# Shaping a nanobody against an Hpt domain-containing protein

The target, an Hpt domain-containing protein from Sphingobacterium (possibly a single domain of it): MNTYNIIDADIIQSNMMNNTEVIKQMISMFLGQGKEDFKALQKLVENKDFAGIKSKAHHIKPTMEYIGASSLRYQFQELENLVTSGAAYTALKSHFTIMERDFKEAMEELEDYASTLS

The starting binder, a 123-residue nanobody: EVQLVESGGGLVQPGGSLRLSCAASGFTTDNYVIGWFRQAPGQEREFVALISIRSGSTDYSDSARGRFTISRDNAKNTVYLQMNSLKPEDTGVYFCAALAFYVGGSFFIDKYWGQGTQVTVSS

A model of the two together, with the target as the first chain:
């Protein structure tokens, strides 16, 4: 039964073949490479590199499906849409601030979830 | 390109045995797992067994444990499911599936499915 706000433990189980070792491996990759990918996106936002923002968001977005983070997946899609529509940087930055908060919470939830697996 | 090809299905009487094969090719990583899933008419696909290619670790559903054995032959890139003491409720289409972990500048996970092989347990 899922008890998390951002991630979905039932979806993670289903996606990772109901196997604890596979789940821990996926979480480890997410906490390593996934976190680095998000840091790269943060730099692109800081530098106002709109093409880079769209491309990086596009590549990160499907990883949200691995952890069942449908709200975050939607937020990555909205970030792409804001770039495509030519939204003001202030609107893009406001949206990204919410994404940063939710991504941090997802990382904390993944660490907690991993600790509950033997 | 990754391909999974199942074989070994067929008609068998209750109490009998079958060995399914999943020939796997095209992986560019050794960090993947191969699993078997099955689907009876009108039901969702259910997990049966898996094996990690890198570690050799195995896992089984409650219905498979004690009756089915998953194994692999790395030289042939083939995963086997030995099914013993078969029951009518084991009838269904058996799918080989793989989940592969890639790293190369960023990470991603790909899932692959075979086309399935029919297993029918009936007198």
């Amino acid at each position: 039964m899922n008890t998390y706000n951002i991630i979905d433990a039932d979806i993670i189980q289903s996606n990772m073949m109901n196997n604890t070792e596979v789940i821990k491996q996926m979480i480890s990759m997410f906490l390593g490479q996934g976190k680095e990918d998000f840091k790269a996106l943060q730099k692109l936002v800081e530098n106002k590199d709109f093409a880079g923002i769209k491309s990086k968001a596009h590549h990160i977005k499907p990883t949200m499906e691995y952890i069942g983070a449908s709200s975050l997946r939607y937020q990555f899609q909205e970030l792409e849409n804001l770039v495509t529509s030519g939204a003001a940087y202030t609107a893009l930055k406001s949206h990204f601030t919410i994404m940063e908060r939710d991504f941090k919470e997802a990382m904390e939830e993944l660490e907690d979830y991993a600790s509950t697996l033997s | 390109e990754v391909q999974l090809v199942e074989s070994g299905g067929g008609l068998v009487q209750p109490g009998g045995s079958l060995r399914l094969s999943c020939a796997a090719s095209g992986f560019t990583t050794d960090n993947y797992v191969i699993g078997w899933f099955r689907q009876a008419p009108g039901q969702e696909r259910e997990f049966v067994a898996l094996i990690s290619i890198r570690s050799g670790s195995t896992d089984y559903s409650d219905s498979a444990r004690g009756r089915f054995t998953i194994s692999r032959d790395n030289a042939k890139n083939t995963v086997y499911l030995q099914m013993n003491s078969l029951k009518p409720e084991d009838t269904g289409v058996y799918f080989c599936a793989a989940l592969a972990f890639y790293v190369g500048g960023s990470f991603f996970i790909d899932k692959y499915w075979g086309q399935g092989t029919q297993v029918t347990v009936s007198s």

The site is mostly helical and rich in methionine. Target M16, M17, V22, M26, M29, F30 and Y66 offer nonpolar surface, while E21, Q25, D37, K56 and H59 offer polar partners. The nanobody initially engages it largely through F101, F107 and I109 of its CDR3 loop. Numbering is sequential along each chain and follows no antibody scheme.

Every structure and binding effect here comes from computation, not measurement. Each mutant is built on the running best and compared with it.

## 1. V103→A

Binder V103, in CDR3, only grazes target M29 and Q33. With alanine there, the mutant ranks lower, and valine stays.

A103 still brushes Q33. Elsewhere, binder L50 and F107 lose their packing against target N19 and G34 respectively, and binder D59 comes near the similarly charged target E21. The cost may lie in these indirect shifts.

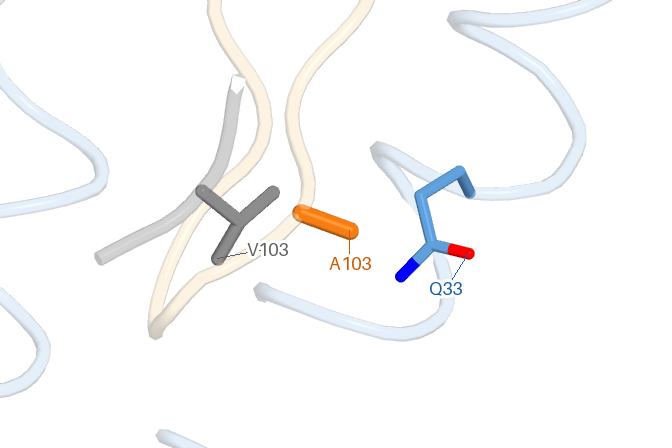
V103→A near target Q33, with the old binder laid onto the new pose, the old side chain gray, the new one orange and target residues blue. The close-ups each come from a single predicted structure, whose polar contacts are dashed; the text goes by what most predictions agree on, which may be fewer bonds.

## 2. K111→D

This mutation reverses the charge of CDR3 residue K111, which lightly touches target S14 and N15. Predicted binding is far weaker, and the change is dropped.

No reliable pose emerges, so contacts cannot explain the loss. A short, negative side chain may be poorly tolerated here.

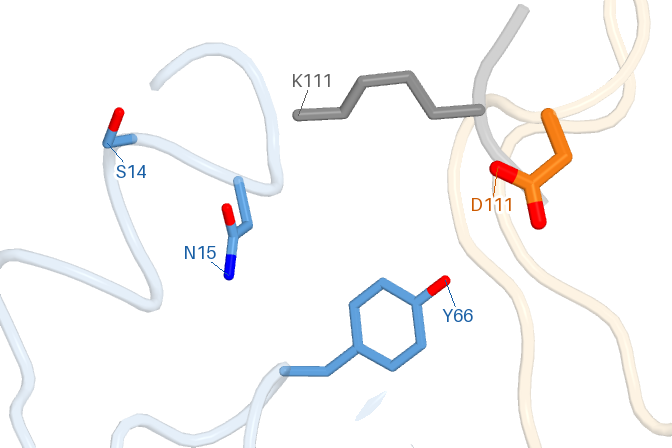
K111→D, with target S14, N15 and Y66.

## 3. G105→P

Binder G105, in CDR3, makes only glancing contact with target Q33 and D37. The calculation favors proline, and this mutant becomes the running best.

P105 rests against target H59 and forms a backbone hydrogen bond to K56, while the backbone of binder F107 gains one to target D37. Proline restricts a backbone that glycine leaves flexible, and it may hold the loop where these contacts can form.

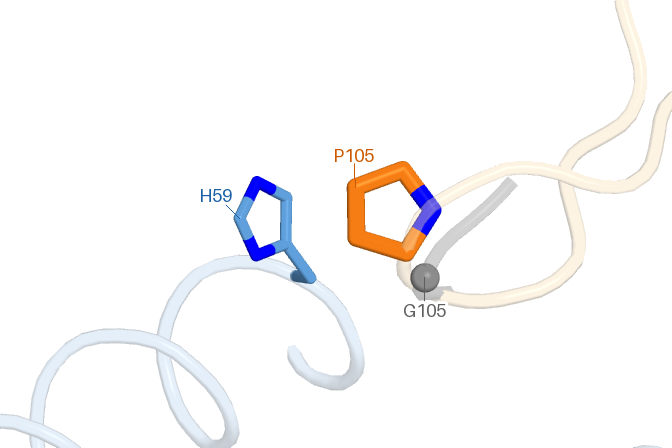
G105→P beside target H59, with the old binder laid onto the new pose.

## 4. P105→D + S106→G

Both CDR3 residues lie against target H59, and P105 also bonds to K56 through its backbone. Replacing the pair leaves the ranking about the same, so the running best is kept.

D105 forms a salt bridge with target K56, while G106 merely skims Q33, D37 and K56. The charge pair may offset the lost packing on H59, though the two mutations cannot be judged separately.

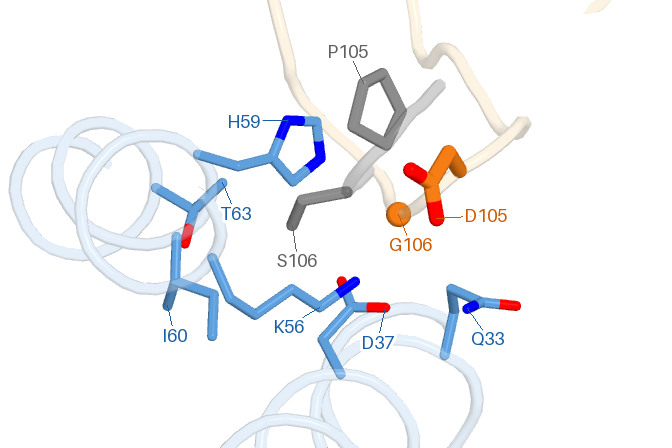
P105→D + S106→G, with target Q33, D37, K56, H59, I60 and T63.

## 5. L50→Q

In CDR2, binder L50 sits against target N19. The glutamine mutant is inferior by the score and is set aside.

Q50 hydrogen-bonds to N19, but binder F107 loses its backbone bond to target D37. A new hydrogen bond need not be a net gain: an amide gives up bonds to water to make it, and here it probably fails to repay the lost leucine packing.

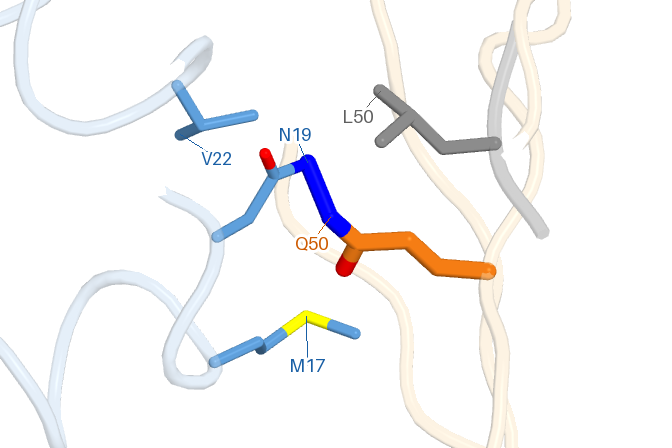
L50→Q, with target M17, N19 and V22.

## 6. F101→H

The ring of binder F101 lies against target Q25, M26 and M29. Histidine in its place is strongly disfavored by the calculation, and phenylalanine stays.

The mutant cannot be placed on the target with confidence. Histidine is aromatic but smaller and more polar, which likely makes it a poor partner for methionines.

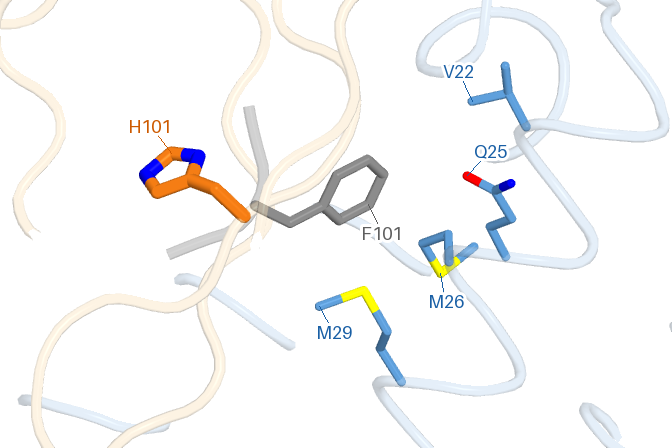
F101→H, with target V22, Q25, M26 and M29.

## 7. F101→N

Asparagine now replaces the same ring, removing it from target Q25, M26 and M29. This mutant ranks far lower and is discarded.

Again there is no dependable pose to inspect. Together, the two polar replacements suggest that this patch needs a large nonpolar surface to cover it.

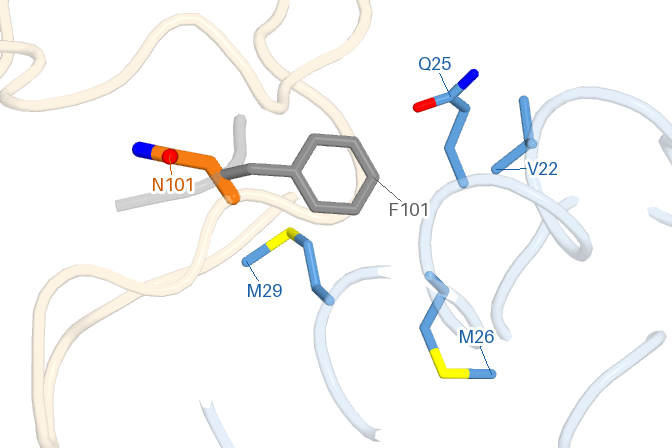
F101→N, with target V22, Q25, M26 and M29.

## 8. F107→T

Binder F107 nestles among target M29, F30, Q33 and T63, its backbone bonded to D37. With threonine, predicted binding is much weaker, so F107 remains.

T107 keeps the backbone bond and adds a side-chain hydrogen bond to D37, but packs only against M29. Binder N31 also loses its bond to target Q25. The small polar side chain probably leaves too much of the ring's space empty.

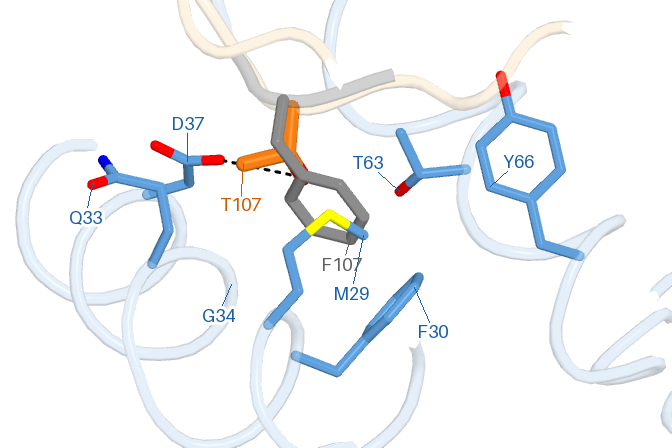
F107→T, with target M29, F30, Q33, G34, D37, T63 and Y66.

## 9. I109→T

Binder I109 contacts target M16, M26 and Y66, with a backbone hydrogen bond to Y66. The threonine mutant is far inferior by the score and is not kept.

T109 retains the M26 and Y66 interactions, but both it and binder L99 lose their packing against target M16. Threonine preserves isoleucine's branching, so the likely problem is less nonpolar bulk and a hydroxyl in greasy surroundings.

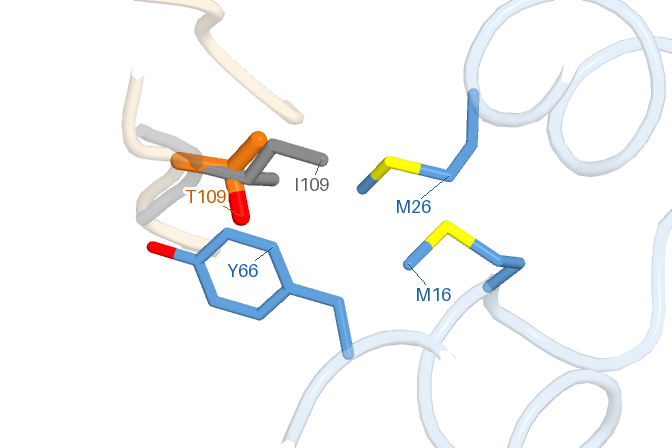
I109→T, with target M16, M26 and Y66.

## 10. K111→R

In the running best, binder K111 hydrogen-bonds to the backbone of target N15. Arginine leaves predicted binding essentially unchanged, and lysine is retained.

R111 only brushes target S14 and N15, and binder F107 loses its backbone bond to target D37. Set beside the aspartate result, this suggests that charge or length matters more than the bond to N15, although the contacts show no acidic partner.

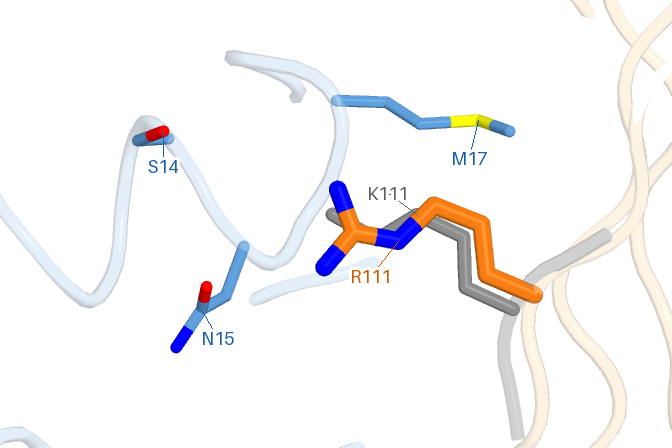
K111→R, with target S14, N15 and M17.

## 11. S106→T

This mutation adds a methyl group to binder S106, which leans on target H59. The mutant ranks higher and takes over as the running best.

T106 packs against target D37, H59 and I60 and hydrogen-bonds to K56. Binder F107 and K111 gain backbone bonds to target T63 and Y66 respectively. The branched side chain seems to fill this partly polar spot better while keeping a hydroxyl available.

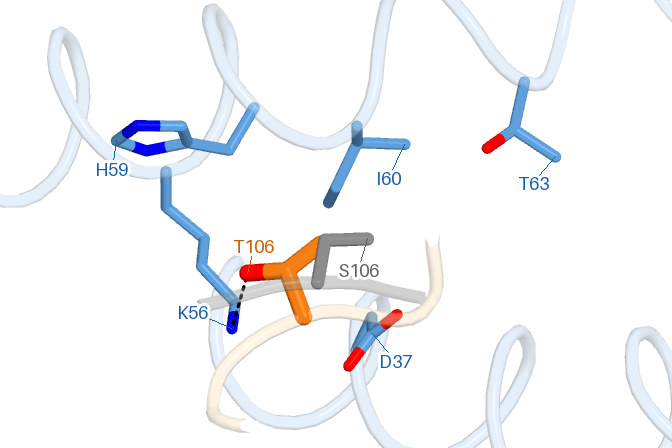
S106→T, with target D37, K56, H59, I60 and T63.

## 12. S52→L + F108→R

Binder S52, in CDR2, has no consistent contact with the target, and F108, in CDR3, just reaches target T63. The double mutant is superior by the score, and both mutations are carried forward.

L52 settles against target E21 and V22, whereas R108 still only skims T63. The added leucine packing is a plausible explanation, but neither mutation is tested alone, so the credit belongs to the pair.

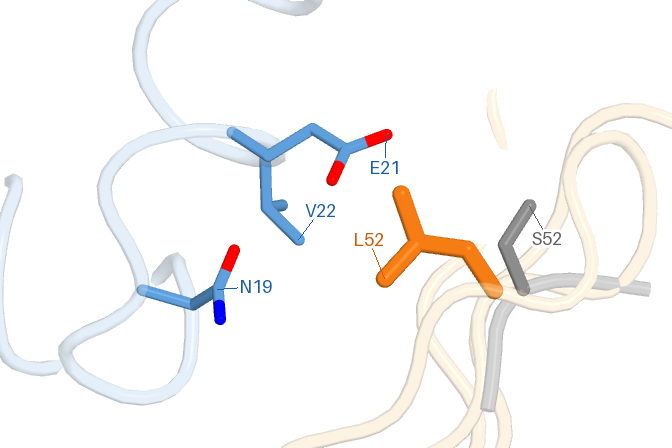
S52→L, with target N19, E21 and V22.

## 13. I109→L

Binder I109, which now packs against target Y66, is exchanged for its isomer leucine. Predicted binding is weaker, and isoleucine stays.

L109 contacts target M16 and Y66 and makes a backbone bond to Y66. However, binder F101 loses target M16, and binder K111 loses its backbone bond to Y66. Moving the branch point may unsettle these neighbors, suggesting that shape matters here as well as hydrophobicity.

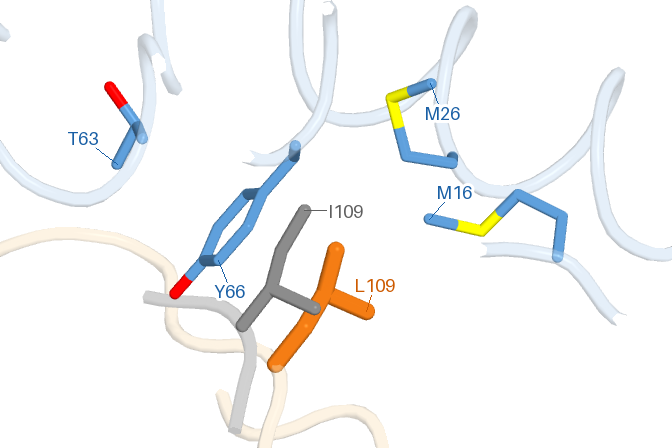
I109→L, with target M16, M26, T63 and Y66.

## 14. F107→V

Valine replaces the binder ring that lies among target M29, F30, Q33 and T63. The calculation disfavors the mutant, leaving the running best unchanged.

V107 keeps those partners and also reaches target Y66, but binder T106 loses its hold on target K56, H59 and I60. The loop may shift to seat the smaller side chain, at its neighbor's expense.

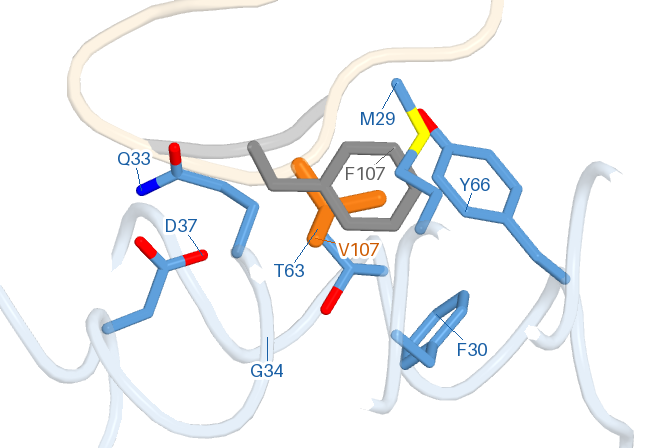
F107→V, with target M29, F30, Q33, G34, D37, T63 and Y66.

## 15. T106→R + F107→Y

Binder T106 engages target D37, K56, H59 and I60, while F107 contacts M29, F30, Q33 and T63 and bonds to D37. With both enlarged, the mutant ranks far lower, and neither change is kept.

R106 holds only H59, through packing and a hydrogen bond. Y107 packs broadly and bonds to T63 but lacks the backbone bond to D37. Binder P105 and K111 lose their backbone bonds to the target too. Extra bulk may displace the loop, though either mutation could be responsible.

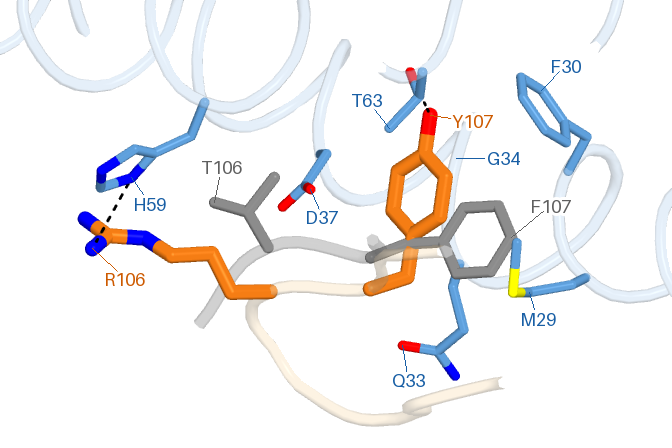
T106→R + F107→Y, with target M29, F30, Q33, G34, D37, H59 and T63.

## 16. F101→I + K111→L

Binder F101 now spans target M16, V22, Q25, M26 and M29, and K111 has a backbone bond to target Y66. Predicted binding is far weaker for the double mutant, which is dropped.

I101 reaches only M26 and M29, and L111 grazes M17 and Y66. Binder P105 also loses its bond to target K56. Reduced coverage at 101 and lost charge at 111 both fit earlier results, but their shares cannot be separated.

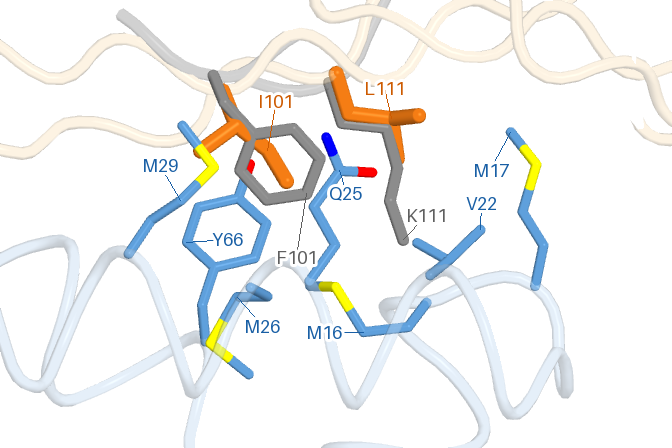
F101→I + K111→L, with target M16, M17, V22, Q25, M26, M29 and Y66.

## The final design and what the target wants

The overall best carries S52→L + G105→P + S106→T + F108→R. It ranks far higher than the starting nanobody, and its interface is predicted with confidence.

Its sequence: EVQLVESGGGLVQPGGSLRLSCAASGFTTDNYVIGWFRQAPGQEREFVALILIRSGSTDYSDSARGRFTISRDNAKNTVYLQMNSLKPEDTGVYFCAALAFYVGPTFRIDKYWGQGTQVTVSS

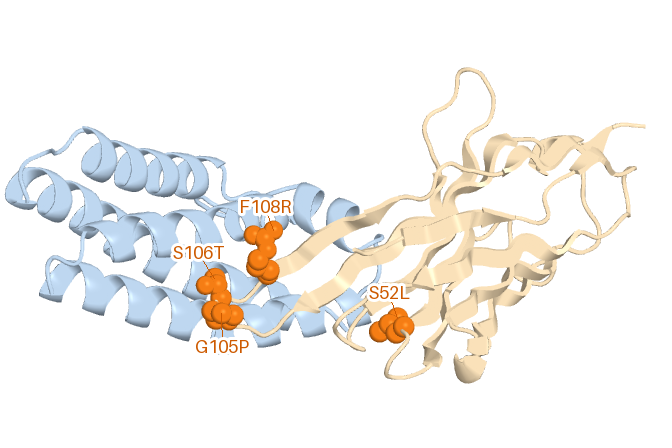
The whole final complex, with the target pale blue, the binder pale orange and side chains that differ from the start as orange spheres.

The predictions favor a hydrophobic core in CDR3: phenylalanine at binder 101 over target M16, M26 and M29, phenylalanine at 107 against M29, F30 and T63, and isoleucine at 109 against Y66. Beside this core, they favor proline at 105 and threonine at 106, which engage target K56 and H59. Lysine and arginine serve about equally at 111. In CDR2, leucine is preferred to glutamine at 50, and leucine at 52, against target E21 and V22, is favored when paired with arginine at CDR3 position 108.

The changes to avoid, by these predictions, are polar replacements at binder 101, 107 or 109, aspartate at 111, and trading nonpolar packing for a hydrogen bond. Even nonpolar swaps at 103, 107 and 109 are disfavored, so this target appears to want side chains of a particular shape as well as a suitable chemistry.